Substitutions in a minibinder against thioredoxin

Target, thioredoxin: MSVTELTDATFDEQISGTEGVTVVDFWAPWCGPCRMVAPVIEELAAEYAGQVHFAKVNVDENQQVAGAFGIRSIPTIGFFKDGEPIGSVVGAYPKEALQQVIEQVRTGEADAA

Starting binder: QFFISAEELAKSEENYKIRKENYKKFLEDMKGMSEEERKIAERMAERYFLRFFKLREEYEKSR

Structure prediction before any mutation:
Amino acid sequence: MSVTELTDATFDEQISGTEGVTVVDFWAPWCGPCRMVAPVIEELAAEYAGQVHFAKVNVDENQQVAGAFGIRSIPTIGFFKDGEPIGSVVGAYPKEALQQVIEQVRTGEADAA
Amino acid sequence: QFFISAEELAKSEENYKIRKENYKKFLEDMKGMSEEERKIAERMAERYFLRFFKLREEYEKSR
Repeated sequence: MSVTELTDATFDEQISGTEGVTVVDFWAPWCGPCRMVAPVIEELAAEYAGQVHFAKVNVDENQQVAGAFGIRSIPTIGFFKDGEPIGSVVGAYPKEALQQVIEQVRTGEADAA
Repeated sequence: QFFISAEELAKSEENYKIRKENYKKFLEDMKGMSEEERKIAERMAERYFLRFFKLREEYEKSR
């Protein structure tokens, strides 16, 4: 149900140990649109509990992770499947749009976008 | 559509340039790490930086 906070120290072990889809919210405190996305991520985490994992990374505090994924603009929502980065969405989008991507990733149709 | 796959990111010249610069900085930052921190950073580089560069290499071969 909760969104897991990940850091430079914990990111790899947590992501590599997770089966299925993980959705990662890359954010920072100074980012206004990030605050609009956070409640959407919380809603999705509750709805997908037990099916999809949700996490967040403060890019100000975790520059190794941010650098590894080339984060230039926030919010960025990263999508991982079985520990593999498979793509991302840059910008703030409504819940329905993010849910559509989650479903595409779960079914293996993510590269069609 | 707003979703960008890992394969499509590897085709972007701008994203590739950013990843190269980030990797250079990452390696420099590792010089100041403790052994335990460096082991974590090395796994992250292996899983995420080098995998990205492999995707880019495959793209370069196919074009």

All structures and binding outcomes here were computed rather than measured.

In the first round, F3Y+Y48F reduced predicted affinity, so the starting binder remained the working design. Y3 kept the phenylalanine's hydrophobic neighbours, target F79, V89, V101 and V105, and added a hydrogen bond to the I86 backbone. F48 still lay against target F11, F69 and P85 but lost its hydrogen bond to D12. Either removing that hydroxyl or putting one into a greasy pocket could have been costly.

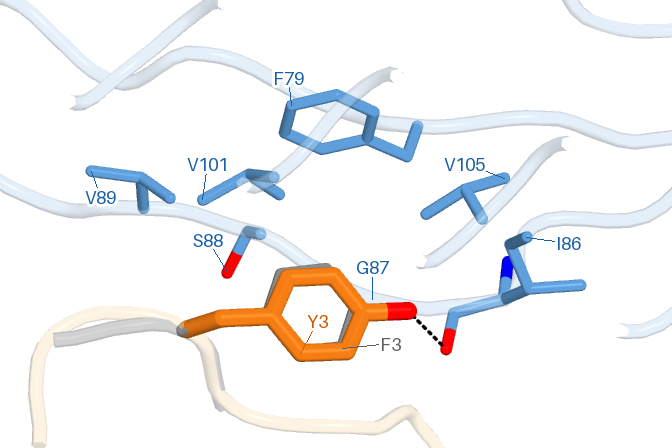
F3Y beside target F79, V89, V101 and V105, with the old side chain gray, the new one orange and target residues blue. Only one of the repeated predictions is pictured each time, with dashes for its possible hydrogen bonds; the text goes by what most predictions agree on, which may be fewer bonds.

F49Y yielded a tighter predicted binder and was carried forward. The ring, on binder helix 3, already rested on target G67 and A68, and tyrosine added hydrogen bonds to their backbone. Satisfying those polar groups probably explained the gain, which came even though binder E14 lost its salt bridge to target R72.

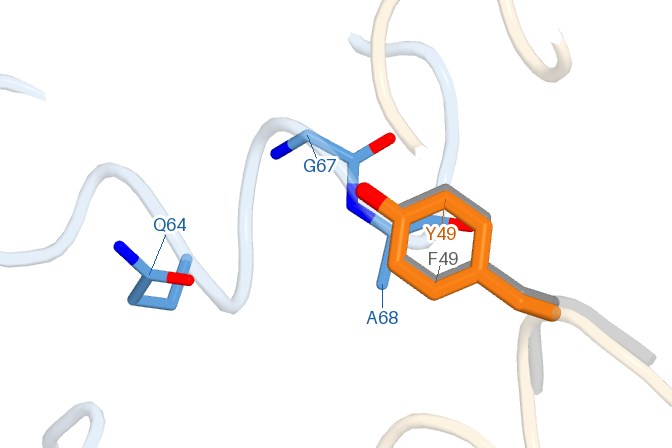
F49Y beside target Q64, G67 and A68.

M44F made for an essentially unchanged binder in the models and was not kept. The helix 3 methionine had touched target Q64 and V65, whereas phenylalanine touched V65 and A68. This patch seemed to accept either hydrophobic shape, though binder Y49 lost its hydrogen bond to target G67.

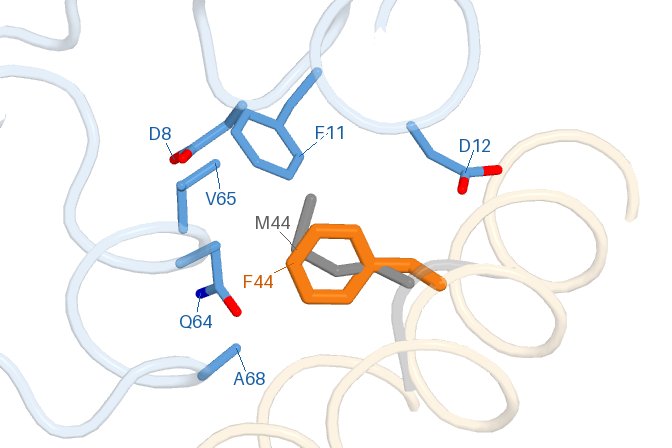
M44F beside target Q64, V65 and A68.

The F3A variant was modelled as a far weaker binder and was discarded. From the binder's N-terminal loop, F3 had reached across target F79, G87, S88, V89, V101, V105 and A110. Alanine reached only V101. The ring was evidently an anchor, filling a hydrophobic pocket between strands and helix that a methyl group left largely empty.

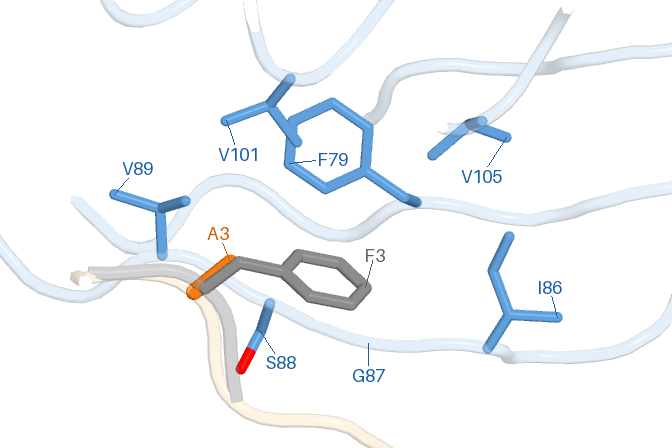
F3A among target F79, V89, V101 and V105.

Predicted affinity after F26Y+R43N was about the same, and the working design stood. On helix 2, Y26 leaned on target Q64 as phenylalanine had. On helix 3, N43 gave up the salt bridge to target D12 and only grazed it. That bridge looked dispensable, perhaps because binder R47 and Y48 also engaged D12.

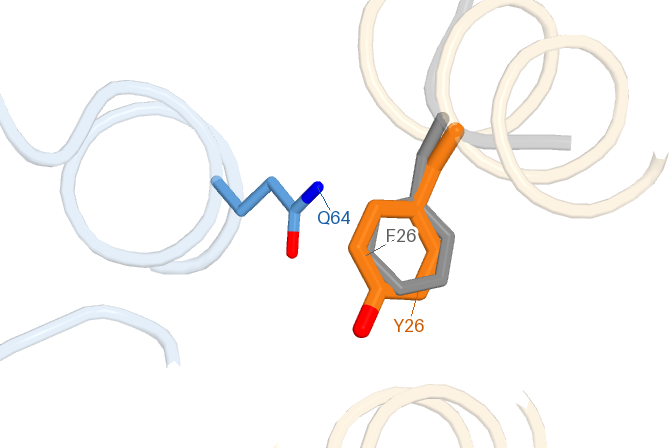
F26Y beside target Q64.

F2K+Y48Q yielded a much looser predicted binder and was rejected. The complex could not be modelled reliably, so only the old contacts were informative. Binder F2 had covered target Y93, A97 and V101, while Y48 had lain against F11, F69 and P85. Both hydrophobic patches probably suited flexible polar side chains poorly, but the blame could not be divided.

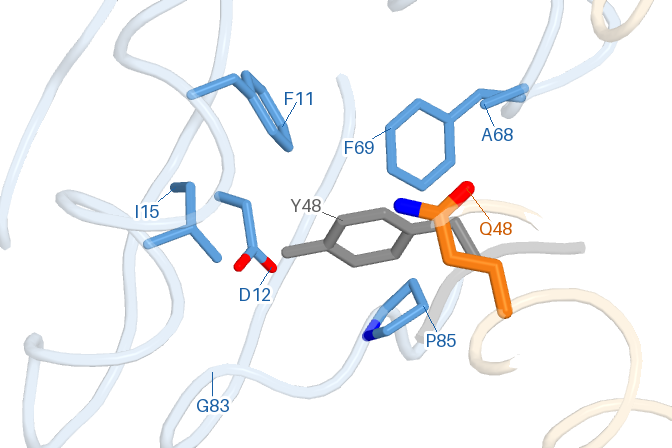
Y48Q laid onto the earlier design's pose, near target F11, D12, F69 and P85.

A6T+R47K made for an equivalent predicted binder and was left behind. T6, on helix 1, preserved the main-chain hydrogen bond with target I86 and added bonds to the backbone from P85 to G87. K47 retained the salt bridge to target D12 and hydrogen-bonded to S16, but lost arginine's bond to the G83 backbone. Lysine appeared an adequate substitute, and the new hydrogen bonds brought no net gain.

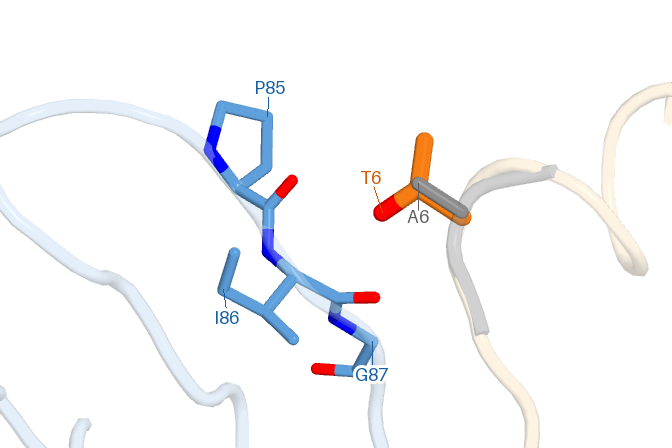
A6T beside target P85, I86 and G87.

The D29Y variant came out as a weaker predicted binder and was dropped. Neither side chain at this helix 2 position made lasting contact with the target, and the salt bridge from binder E14 to target R72 actually reappeared. The contacts did not explain the loss.

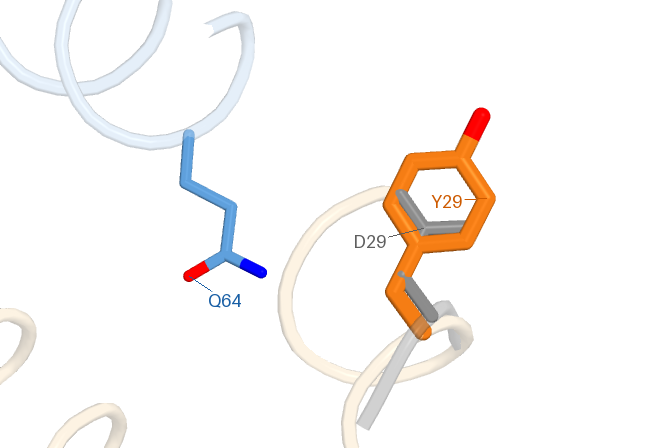
D29Y shown with target Q64.

Predicted affinity fell after Q1P+R43E, and the pair was set aside. Binder position 1 had no persistent target contact as either residue. E43, however, replaced the salt bridge to target D12 with a neighbouring negative charge. Since neutral asparagine had been tolerated there, repulsion was a likelier cause than the missing bridge, although proline could have contributed.

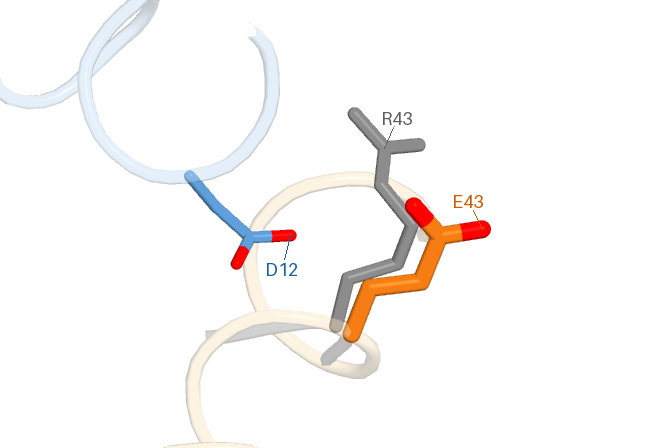
R43E beside target D12.

S5Y+A6E yielded a tighter predicted binder and joined F49Y in the working design. Binder S5 had only brushed target I86 and G87, whereas tyrosine settled against I86 and A110 and hydrogen-bonded to the D111 backbone. E6 kept the main-chain bond to target I86 and added contact with P85, while binder F3 lost touch with A110. The pair probably helped by extending the interface along the strand and onto the target's C-terminal tail.

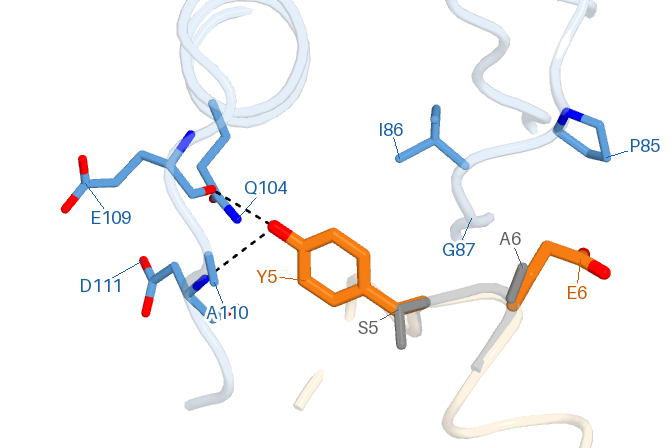
S5Y+A6E beside target P85, I86, A110 and D111.

E14Y+R47H made for a far worse predicted binder, with no trustworthy placement on the target, and was rejected. Binder E14 had paired with target R72, and R47 with D12. The E14 bridge had come and gone in earlier rounds without tracking the outcome, so suspicion fell more on histidine, which is shorter than arginine and mostly uncharged.

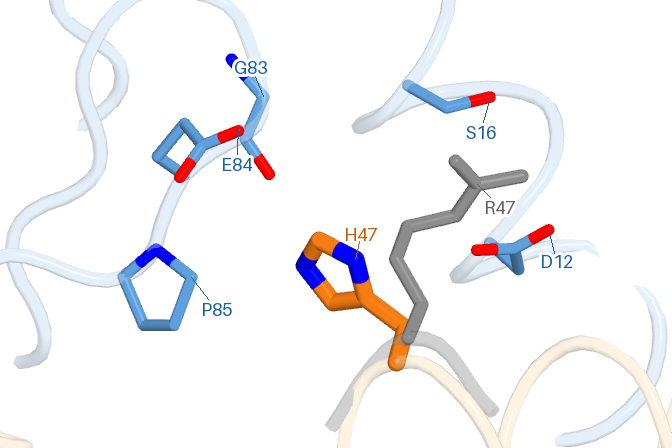
R47H laid onto the earlier design's pose, near target D12 and S16.

The Y48I variant was modelled as a weaker binder and was not kept. Isoleucine retained target F69 and P85 and picked up A68, but lost F11 and the hydrogen bond to D12. Binder F26 and M44 also lost contact with target Q64 and V65, respectively. Hydrophobicity alone seemed insufficient at a site where tyrosine supplied both reach and a polar tip.

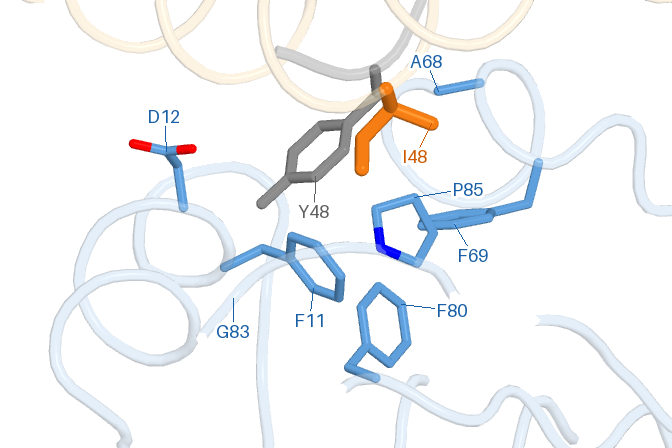
Y48I among target F11, D12, A68, F69 and P85.

Predicted affinity after E7I was essentially unchanged, and glutamate stayed. This helix 1 residue had only skimmed target I86, and isoleucine found no stable partner. The position apparently lay too far out for a hydrophobic side chain to help.

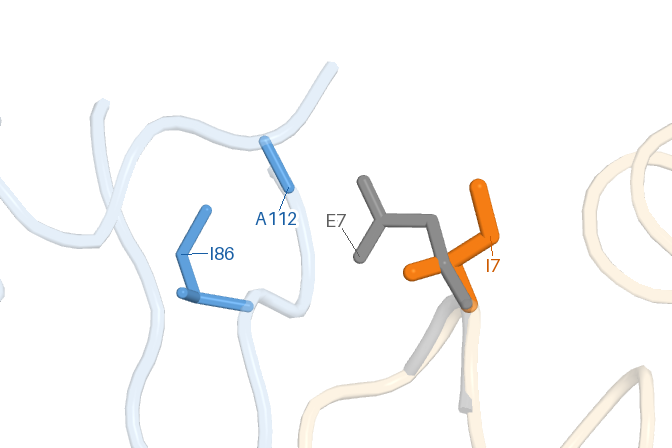
E7I shown with target I86 and A112.

Y5P+Y49F yielded a looser predicted binder, so both tyrosines were retained. P5 lost target A110 and the D111 hydrogen bond, and scarcely met I86 and G87. F49 still rested on target G67 and A68 but no longer hydrogen-bonded to them. The reversion at position 49 could have been enough by itself, which left the cost at position 5 uncertain.

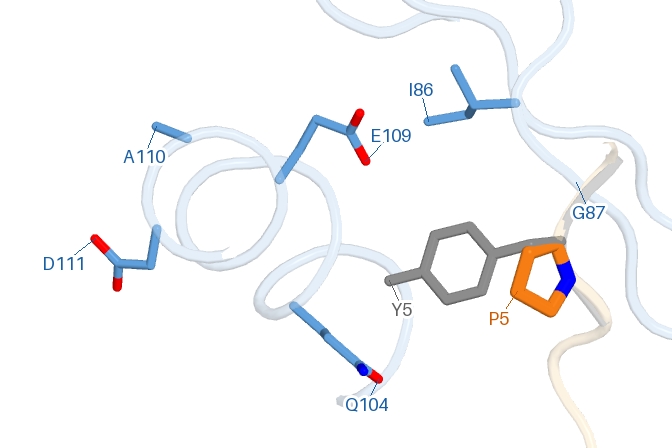
Y5P shown with target I86, G87, A110 and D111.

E14Q made for a comparable binder in the models and was not adopted. Glutamine, on helix 2, traded the salt bridge with target R72 for a hydrogen bond and side-chain contact. A neutral polar partner appeared to serve R72 about as well as a charged one.

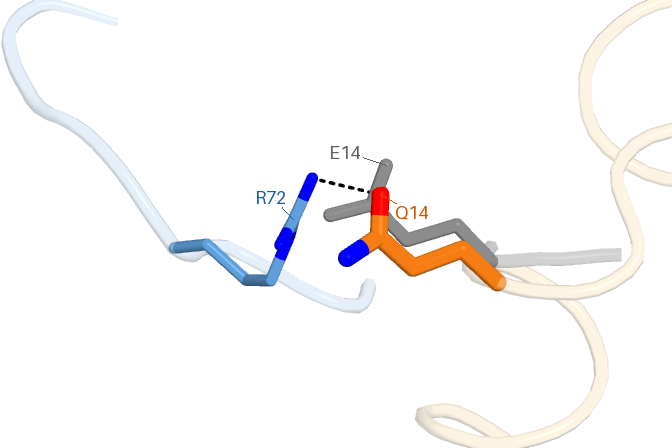
E14Q beside target R72.

The F26H+R47T variant was predicted to bind far more weakly, gave no dependable model of the complex, and was discarded. Binder F26 had lain against target Q64, and R47 had spanned D12 and S16. Threonine was probably too short to reach D12, and had no charge to offer it. That fitted the results with lysine and histidine, but position 47 had never been changed alone, and H26 may have shared the blame.

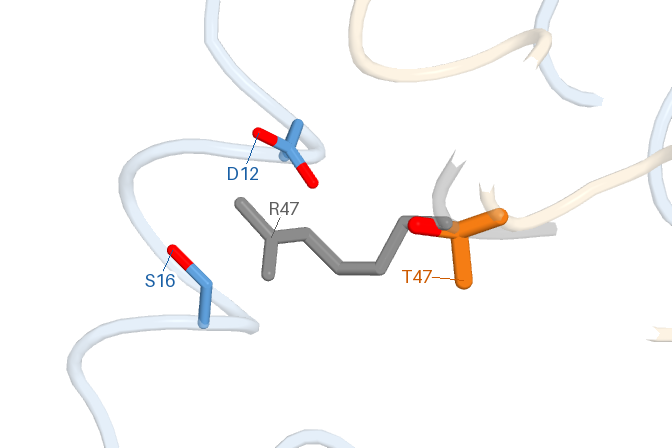
R47T laid onto the earlier design's pose, near target D12 and S16.

Predicted affinity dropped sharply after Y48W+R51I, and the working design stood. The variant's position on the target was too uncertain to read new contacts. Tryptophan may have been too bulky for the Y48 site, and it lacked the hydroxyl that met target D12. Isoleucine meanwhile could not reproduce the salt bridge from binder R51 to target E84. Either could have mattered.

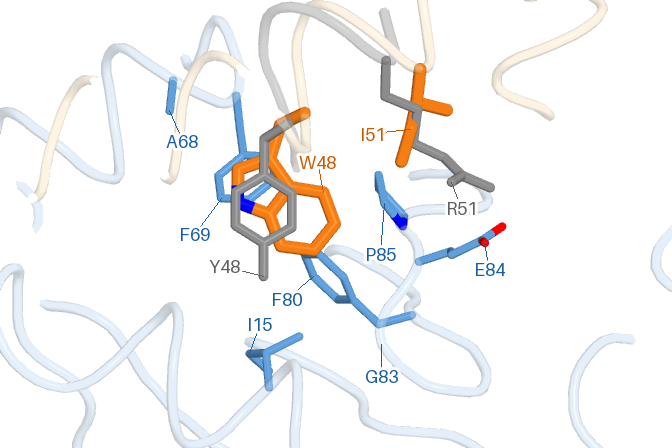
Y48W+R51I shown with target F69, E84 and P85.

The best design overall carried S5Y+A6E+F49Y. It was predicted to bind far better than the starting binder, and its interface was modelled with confidence.

Its sequence: QFFIYEEELAKSEENYKIRKENYKKFLEDMKGMSEEERKIAERMAERYYLRFFKLREEYEKSR

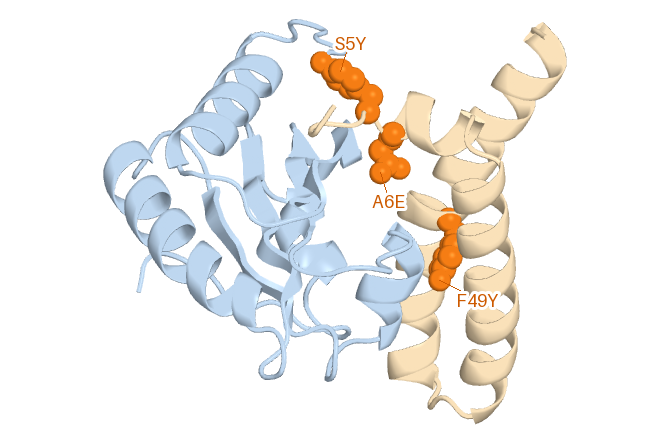
The whole final complex, with the target pale blue, the binder pale orange and the side chains that differ from the start as orange spheres.

For this target, the predictions favored an N-terminal binder segment whose main chain bonded to target I86 and S88, with a large hydrophobic ring at position 3 filling the pocket by target F79, V89, V101 and V105. Binder F2 covered the adjoining hydrophobic patch, and Y5 with E6 extended the contact, though all three were tested only in paired substitutions.

On helix 3, the models favored tyrosine at 49, to hydrogen-bond to the backbone of target G67 and A68, and tyrosine at 48, to meet target F11, F69 and P85 while bonding to D12. Every variant that replaced Y48 fared worse. Less certainly, they favored a long, positive side chain at 47 facing target D12, and keeping binder R51 opposite target E84. Binder positions 7, 14 and 44 tolerated conservative or peripheral changes without gain. The predictions argued against shrinking the anchor at 3, putting an acid at 43 beside target D12, or assuming that a position without target contacts, such as 29, could be changed freely.